# Reshaping a minibinder against a Helicobacter pylori periplasmic protein

The target, a periplasmic protein from Helicobacter pylori or possibly one domain of it: MKIKAIMLGLVVSGGLLLANGEQDAYNFKAMEKEIKEITKMIITTGEAVKMNEKQFDQLNADIYTLVSNVAVIAKRLKKLEQELAQLKQAKK

The starting binder, 70 residues long: MSPEERGRQLVEDAKKSATPEELRLLLKREDEVSRARARGAPHGEIIKAQSLYHDVAFSVVFNVILRQDN

Predicted complex (target, then binder):
């Protein structure tokens, strides 16, 4: 009874301990993989956000260039209106 | 000076000749952008506030120039 019972108890305890350890290692490895994937997505999203901010800053600068162009157009429109009025007066 | 710098100056100069309502709205929109940035608002909220400001800035500059006696 002594050695056989002790070895059987050791095998059962060792097998139970090994099975729990294997499940914990697998779960830890799966969690590590998920953390790495989430981290990669966060970094990629951060890079995309930085690119969008740069494009928006350029767009904002371009809007002020358009303000300058609109001002030129408005002045030319006003000059044309004055010339048309003068021509209508002359042709009466 | 660059076209961008000229455009920014045109907006600032337009404030001198804007109607009281035009100036009120322009300053309101400008303040909304400043407050959004100061509180660290999400980027999309800042973009929306800037878009509203730009709409008013375009309109005011255009109308100021059309009203001027050149």

The site is a helical stretch of the target from Glu53 to Gln82. Acidic residues and Phe56 mark one end, Ile63, Tyr64, Val67 and Val70 form a hydrophobic middle, and Ala74, Leu77 and Lys78 lie beyond. The binder meets it mainly with helices 1 and 3. All structures and binding effects here are predictions from computer models, not measurements. Each mutant is made from, and compared with, the best design so far.

## The helix 1 edge and the binder's tail

The first mutant, Arg67Tyr, changes a binder residue at the end of helix 3 that only grazes target Lys78. Its predicted grip on the target is looser than before, and the swap is dropped. No reliable pose emerges, and so faint a starting contact does not explain the loss.

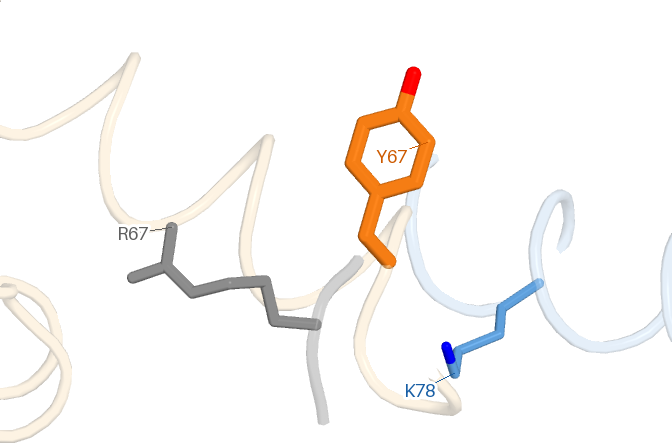
Arg67Tyr laid onto the earlier pose near target Lys78, with the old side chain gray, the new one orange and target residues blue. Here and below, any dashes link polar atoms that lie close in one sampled model; some don't hold up in repeat predictions, and the text doesn't count them.

Glu4Asp shortens an acidic side chain in helix 1 that rests on target Ala61. It is expected to leave affinity intact. Asp4 still meets Ala61 and adds a backbone hydrogen bond with target Thr65, but an extra contact need not bring a benefit. Glu4 stays.

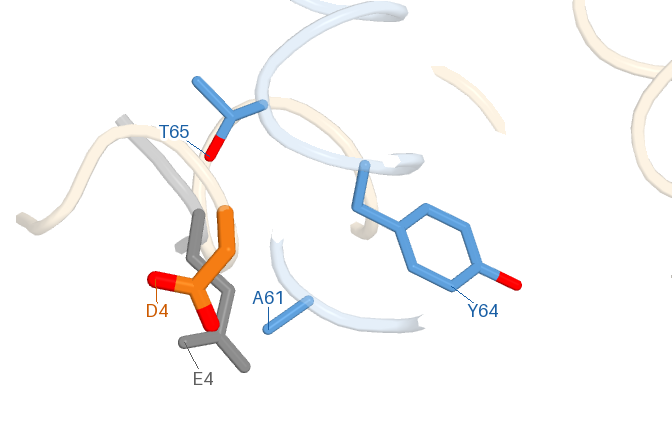
Glu4Asp with target Ala61, Tyr64 and Thr65.

Glu4Leu/Leu10Gln/Phe62Tyr/Ile65Leu alters both contacting helices. On the target, Glu4 touches Ala61, Leu10 touches Ser68 and Ala71, Phe62 covers Val70 and Ala74, and Ile65 meets Ala71, Ala74 and Lys75. Together the swaps produce no net change in predicted binding and are set aside.

The pose shifts. Leu4 moves to target Asp57, Gln10 makes only glancing contact, Tyr62 lies on target Val67, Val70 and Ala71, and Leu65 on target Ser68 and Ala71. Binder Pro3 and Arg8 lose their packing, while binder His54 trades a hydrogen bond to target Asn60 for one to Tyr64. Gains and losses may simply cancel.

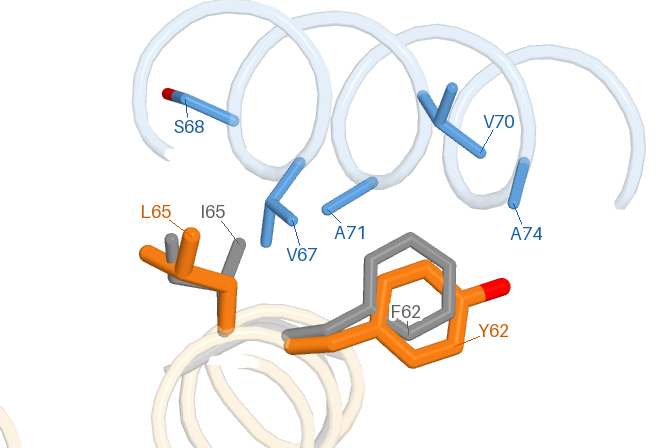
Ile65Leu and Phe62Tyr with target Val67, Ser68, Val70, Ala71 and Ala74, the old binder laid onto the new pose.

Asn70Asp puts a negative charge on the binder's last residue, which brushes target Lys78. The modelled grip is no tighter or looser, so Asn70 remains. Asp70 hydrogen-bonds to target Gln82, while binder Leu66 loses touch with target Ala74. A bond from a probably mobile tail may be worth little.

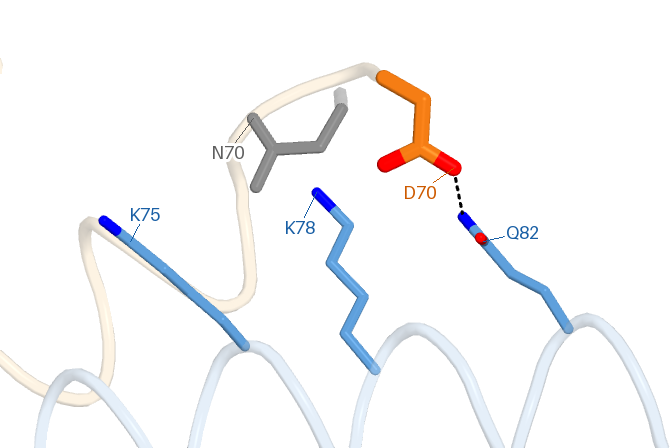
Asn70Asp with target Lys75, Lys78 and Gln82.

## Along helix 3 and across to Arg8

In Arg6Glu/His43Gln/Tyr53Phe/Leu66Met, two of the old residues have little contact: binder Arg6 skims target Ser68, and binder Tyr53 skims target Tyr64. His43 lies against target Glu53, and binder Leu66 against target Ala74 and Leu77. The combination is expected to raise affinity and becomes the best design so far.

Glu6 still only skims Ser68, but Gln43 now rests on target Phe56 and Phe53 on target Tyr64. Met66 keeps the leucine's partners and adds packing and a backbone hydrogen bond with target Lys78, while binder Phe62 reaches target Leu77. Fuller hydrophobic coverage is a plausible cause, though no single swap can take the credit.

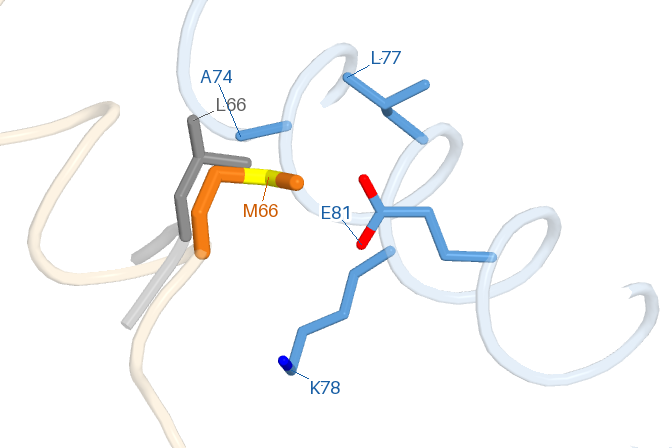
Leu66Met with target Ala74, Leu77, Lys78 and Glu81.

Glu4Asp/Phe53Tyr/Ile65Val/Met66Gly changes the binder residues lying on target Ala61, on Tyr64 and, for the last pair, along the surface from Ala71 to Lys78. It produces a large loss in predicted binding and is discarded. The model finds no dependable pose. Glu4Asp was tolerated earlier, so suspicion falls on the others: valine and glycine remove packing surface and favor a helix less, and tyrosine restores a polar hydroxyl beside target Tyr64.

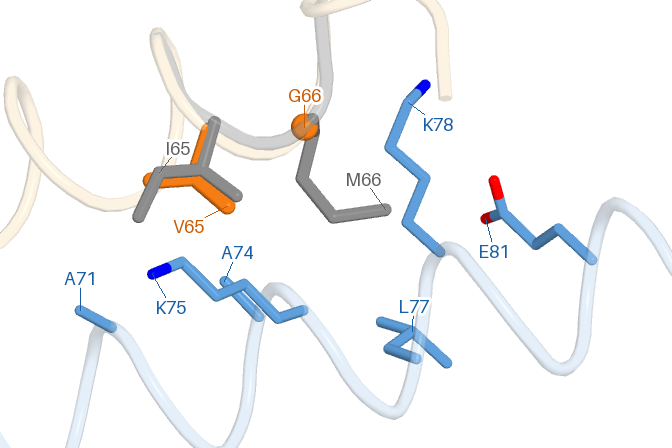
Ile65Val and Met66Gly laid onto the earlier pose, with target Ala71, Ala74, Lys75, Leu77, Lys78 and Glu81.

Arg8Val/Gln43Leu replaces two polar binder residues that lean on aromatic rings, Arg8 on target Tyr64 and Gln43 on target Phe56. The predicted grip is looser, and neither swap is kept. With the pose uncertain, the cause is too, but adding hydrophobic residues beside rings evidently guarantees nothing.

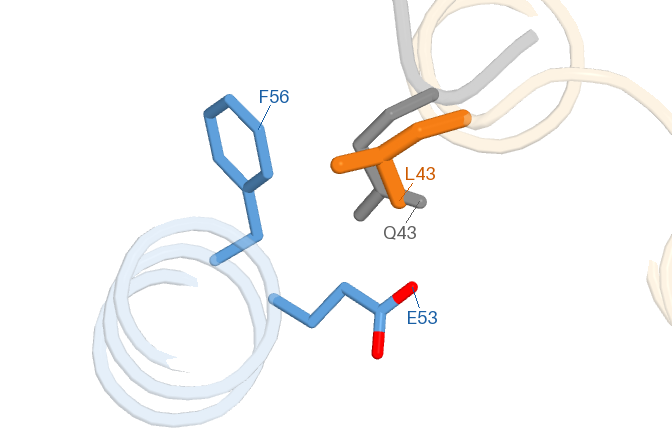
Gln43Leu with target Glu53 and Phe56.

Gln43Gly/Arg67Tyr removes the side chain on target Phe56 and again replaces the arginine near target Lys78. The pair is expected to lower affinity and is dropped. No trustworthy pose is found. Glycine could cost both packing and helix stability, but Arg67Tyr was unfavorable alone and might account for the result.

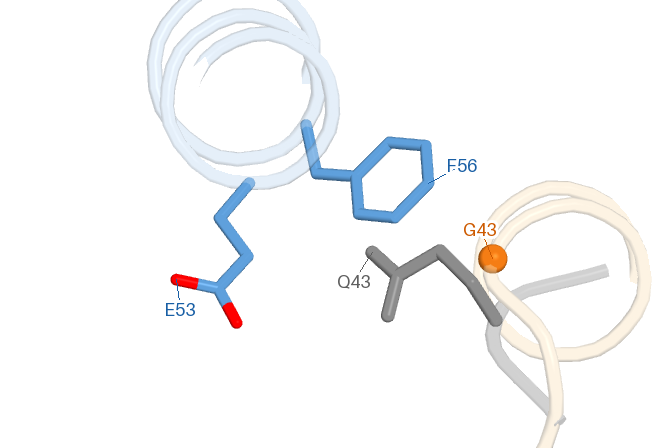
Gln43Gly with target Glu53 and Phe56.

Arg8Lys keeps the positive charge on the binder residue lying against target Tyr64. It produces a loss in predicted binding, so Arg8 stays. Lys8 still packs on Tyr64, and the contacts offer no clear reason for the difference.

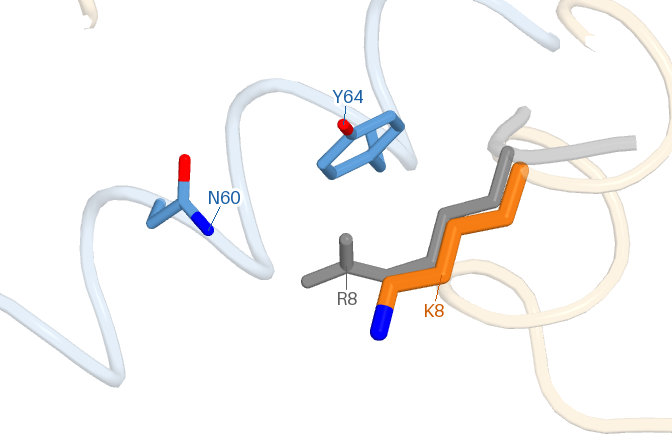
Arg8Lys with target Asn60 and Tyr64.

Ile47Lys/Phe58Val changes two hydrophobic residues in helix 3. Ile47 sits on target Phe56, and Phe58 spreads over target Ile63, Leu66, Val67 and Val70. The modelled grip is much tighter, and this mutant becomes the best design so far.

Lys47 lies along target Phe56 and Leu59, a reminder that lysine has a long hydrocarbon stem. Val58 keeps only Val67 and Val70, and binder His54 loses its hydrogen bond to target Asn60. Meanwhile binder Arg37, in helix 2, arrives to pack on Phe56 and form salt bridges with target Glu53 and Asp57. Perhaps removing the bulky ring lets the binder settle toward this acidic end, which would also suit the added positive charge. Neither swap is tested alone.

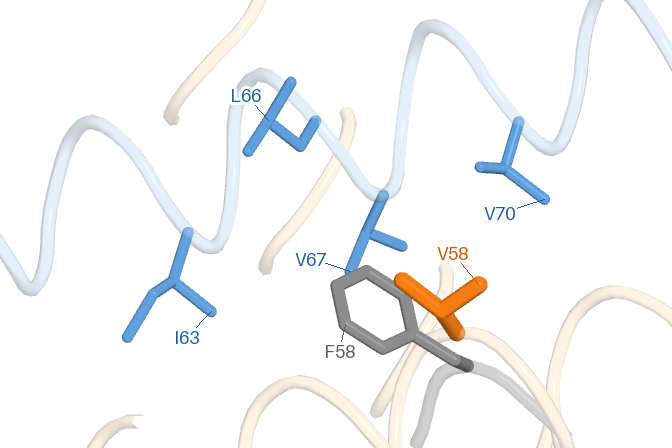
Phe58Val with target Ile63, Leu66, Val67 and Val70.

## The rim around target Thr65, Tyr64 and Lys78

Pro3Ala replaces the proline near the start of helix 1, which touches target Thr65. It is expected to leave affinity intact and is not adopted. Ala3 makes the same contact, suggesting that the proline ring is dispensable.

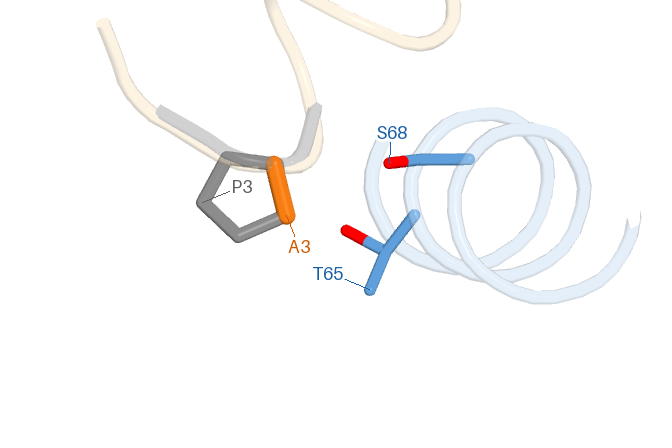
Pro3Ala with target Thr65 and Ser68.

Arg8Lys returns in the updated binder, where Arg8 still lies on target Tyr64. This time it produces no net change in predicted binding, and Arg8 is retained. Lys8 again packs on Tyr64. The new contacts elsewhere may make this position less sensitive, so a swap's effect can depend on its background.

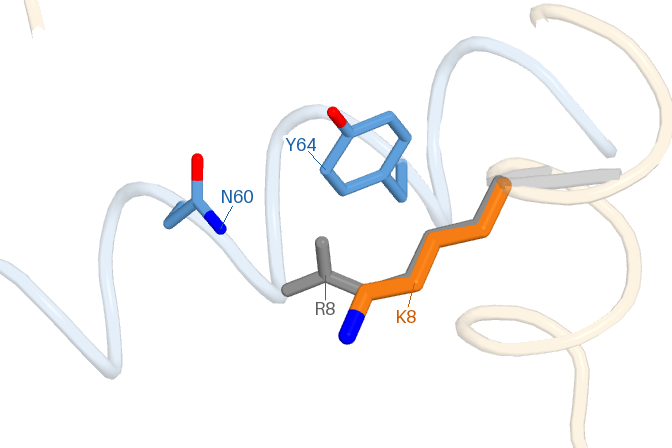
Arg8Lys with target Asn60 and Tyr64.

Arg67His puts a smaller, mostly neutral ring where the binder grazes target Lys78. The predicted grip is no tighter or looser, and Arg67 stays. His67 makes equally faint contact. A full positive charge seems unnecessary here, which leaves the earlier tyrosine result unexplained.

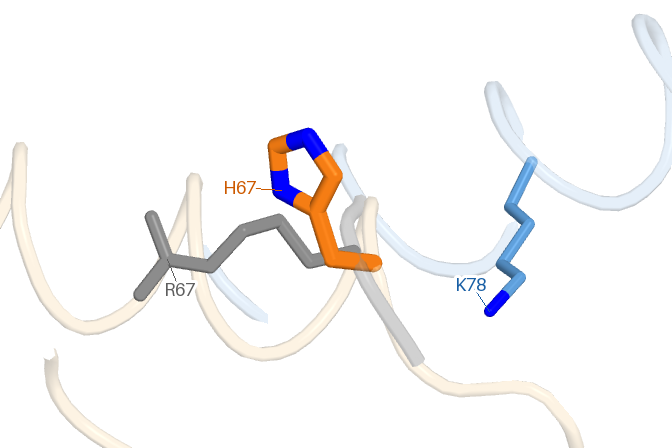
Arg67His with target Lys78.

Pro3Leu/Arg67Gly enlarges the binder residue on target Thr65 and strips the side chain near target Lys78. It is expected to lower affinity sharply and is discarded. No convincing pose remains. Leucine may crowd a spot that accepts proline or alanine, or glycine may fray the end of helix 3 beside Met66.

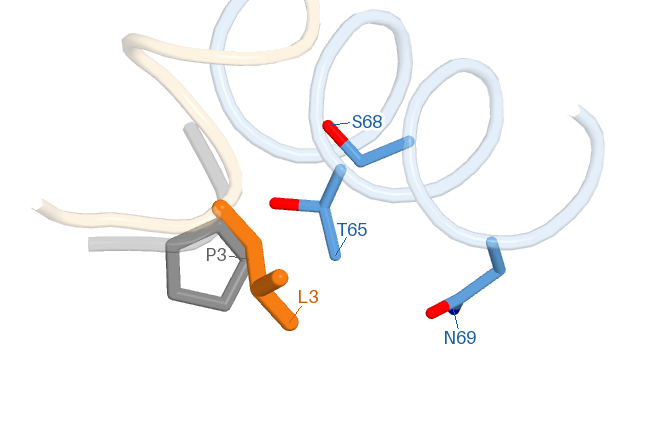
Pro3Leu with target Thr65, Ser68 and Asn69.

Arg8Ile offers target Tyr64 a branched, uncharged neighbor in place of the binder's arginine. It produces no net change in predicted binding and is not carried forward. Ile8 packs on the ring, and binder Gln50 gains contact with target Phe56. In this background, position 8 appears to need no charge.

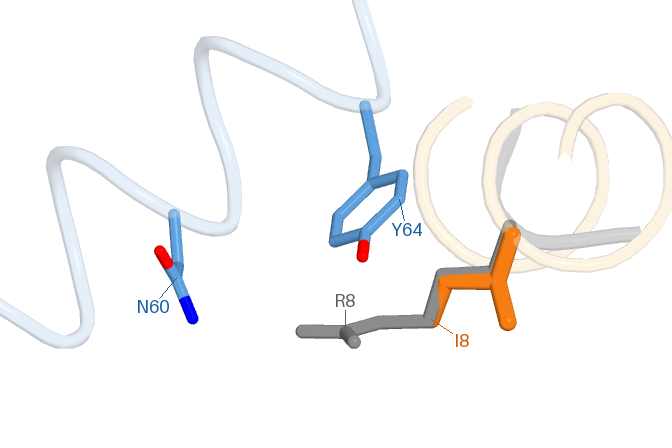
Arg8Ile with target Asn60 and Tyr64.

## From target Phe56 to the central patch

Glu4Ile/Lys47Leu makes two charged binder residues hydrophobic: Glu4 on target Ala61, and Lys47 on target Phe56 and Leu59. The predicted grip is much looser, and the mutant is dropped. Its pose cannot be placed with confidence. Leucine lacks lysine's reach and charged tip, which may matter near the acidic end of the site, but Ile4 could also be responsible.

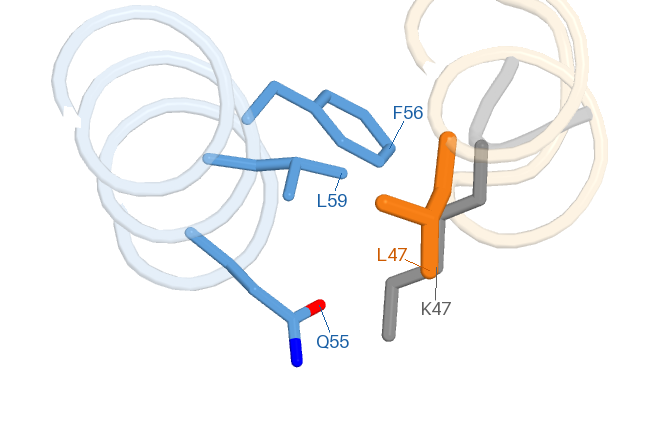
Lys47Leu laid onto the earlier pose, with target Gln55, Phe56 and Leu59.

Glu4Tyr/Lys47Arg revisits the same residues and contacts, this time preserving the charge at binder position 47. It is expected to lower affinity greatly and is also dropped. Yet Tyr4 packs on target Ala61 and Tyr64, and Arg47 keeps target Phe56 and Leu59. The contacts do not explain the loss, though positive charge at 47 is evidently not enough to prevent it.

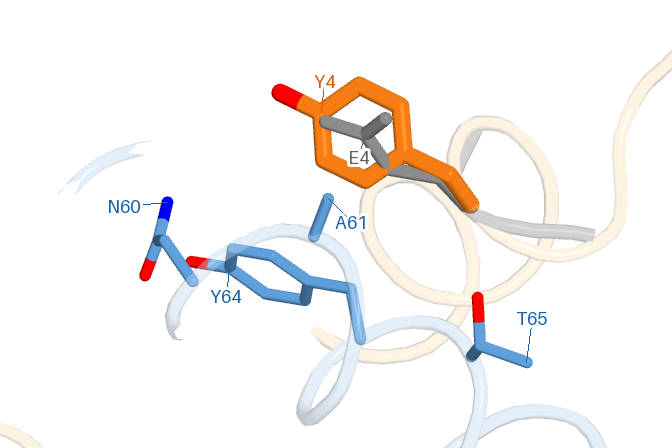
Glu4Tyr with target Asn60, Ala61, Tyr64 and Thr65.

His54Ala trims a polar ring of the binder that now lies against target Ile63 and Leu66. It produces a gain in predicted binding and gives a new best design so far. Ala54 touches only Ile63, but binder Val58 picks up target Leu66 and binder Lys47 hydrogen-bonds to target Gln55. Having lost its bond to target Asn60, the histidine was probably a poor match for this hydrophobic patch. Alanine favors a helix and may let its neighbors fit more closely.

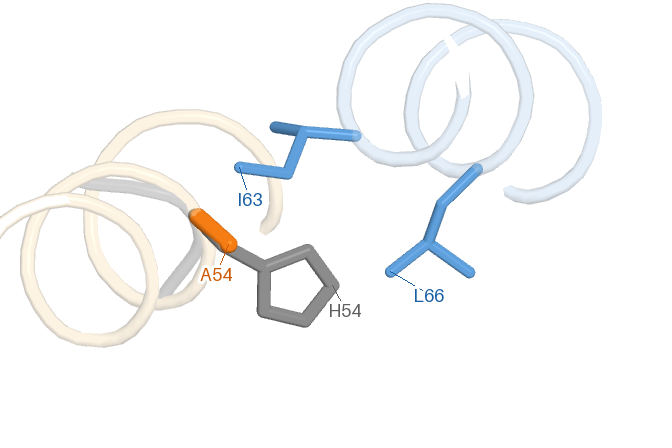
His54Ala with target Ile63 and Leu66.

Arg8Tyr/Gln68Glu changes the binder residue on target Tyr64 and the tail residue with a backbone hydrogen bond to target Lys78. The modelled grip is no tighter or looser, so neither swap is kept. Both contacts persist, and neither the ring beside Tyr64 nor the negative charge near Lys78 brings an evident advantage.

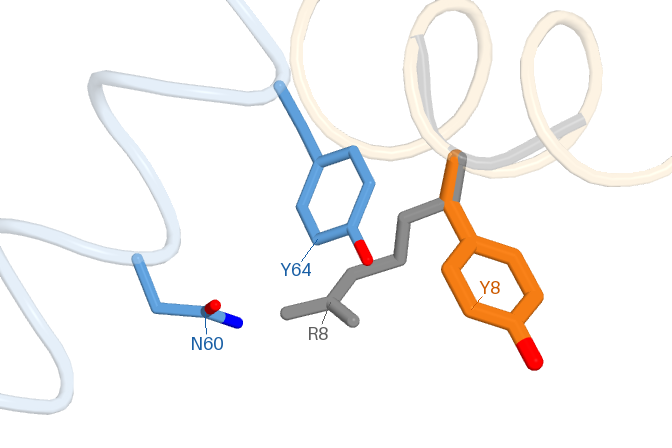
Arg8Tyr with target Asn60 and Tyr64.

## What this target wants

The best design overall carries Arg6Glu/His43Gln/Ile47Lys/Tyr53Phe/His54Ala/Phe58Val/Leu66Met. It is predicted to bind far better than the start, with a confidently modelled interface.

Its sequence: MSPEEEGRQLVEDAKKSATPEELRLLLKREDEVSRARARGAPQGEIKKAQSLFADVAVSVVFNVIMRQDN

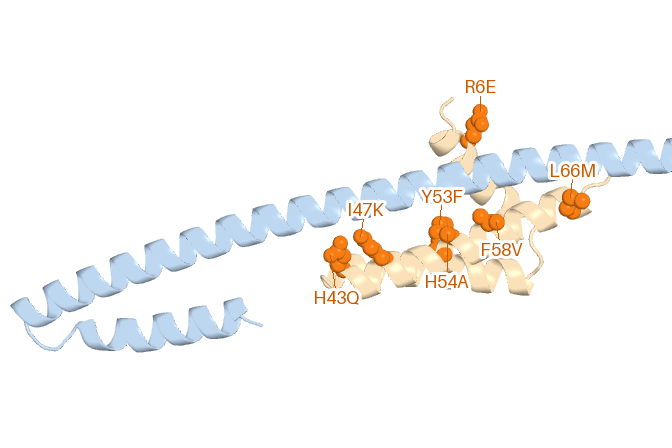
The final complex, with the target pale blue, the binder pale orange and side chains that differ from the start as orange spheres.

The predictions favor a binder whose helix 3 carries most of the interface. Around target Phe56, they favor long side chains with polar tips. Binder Arg37, Gln43, Lys47 and Gln50 join Ile46 in packing on the ring, while Arg37 pairs with target Glu53 and Asp57, and Gln43 and Lys47 hydrogen-bond to target Gln55.

Over target Ile63, Leu66, Val67 and Val70, they favor small hydrophobic residues: binder Ala54 and Val58, alongside Val61, with Phe53 against target Tyr64. Toward target Ala71, Ala74 and Leu77, they favor keeping the larger Phe62, Ile65 and Met66, with backbone hydrogen bonds to target Lys78. Among the retained swaps, only His54Ala has its benefit isolated.

Helix 1 supplies supporting contacts, including Glu6 with target Ser68, Leu10 with Ala71 and Val11 with Tyr64 and Val67. Changes confined to that helix or the tail bring no predicted gain. The predictions argue against histidine at binder position 54 in this pose and tyrosine at 67. More tentatively, since the evidence comes from combined swaps, they discourage glycine in helix 3, shrinking Ile65 and Met66, and replacing Gln43 or Lys47.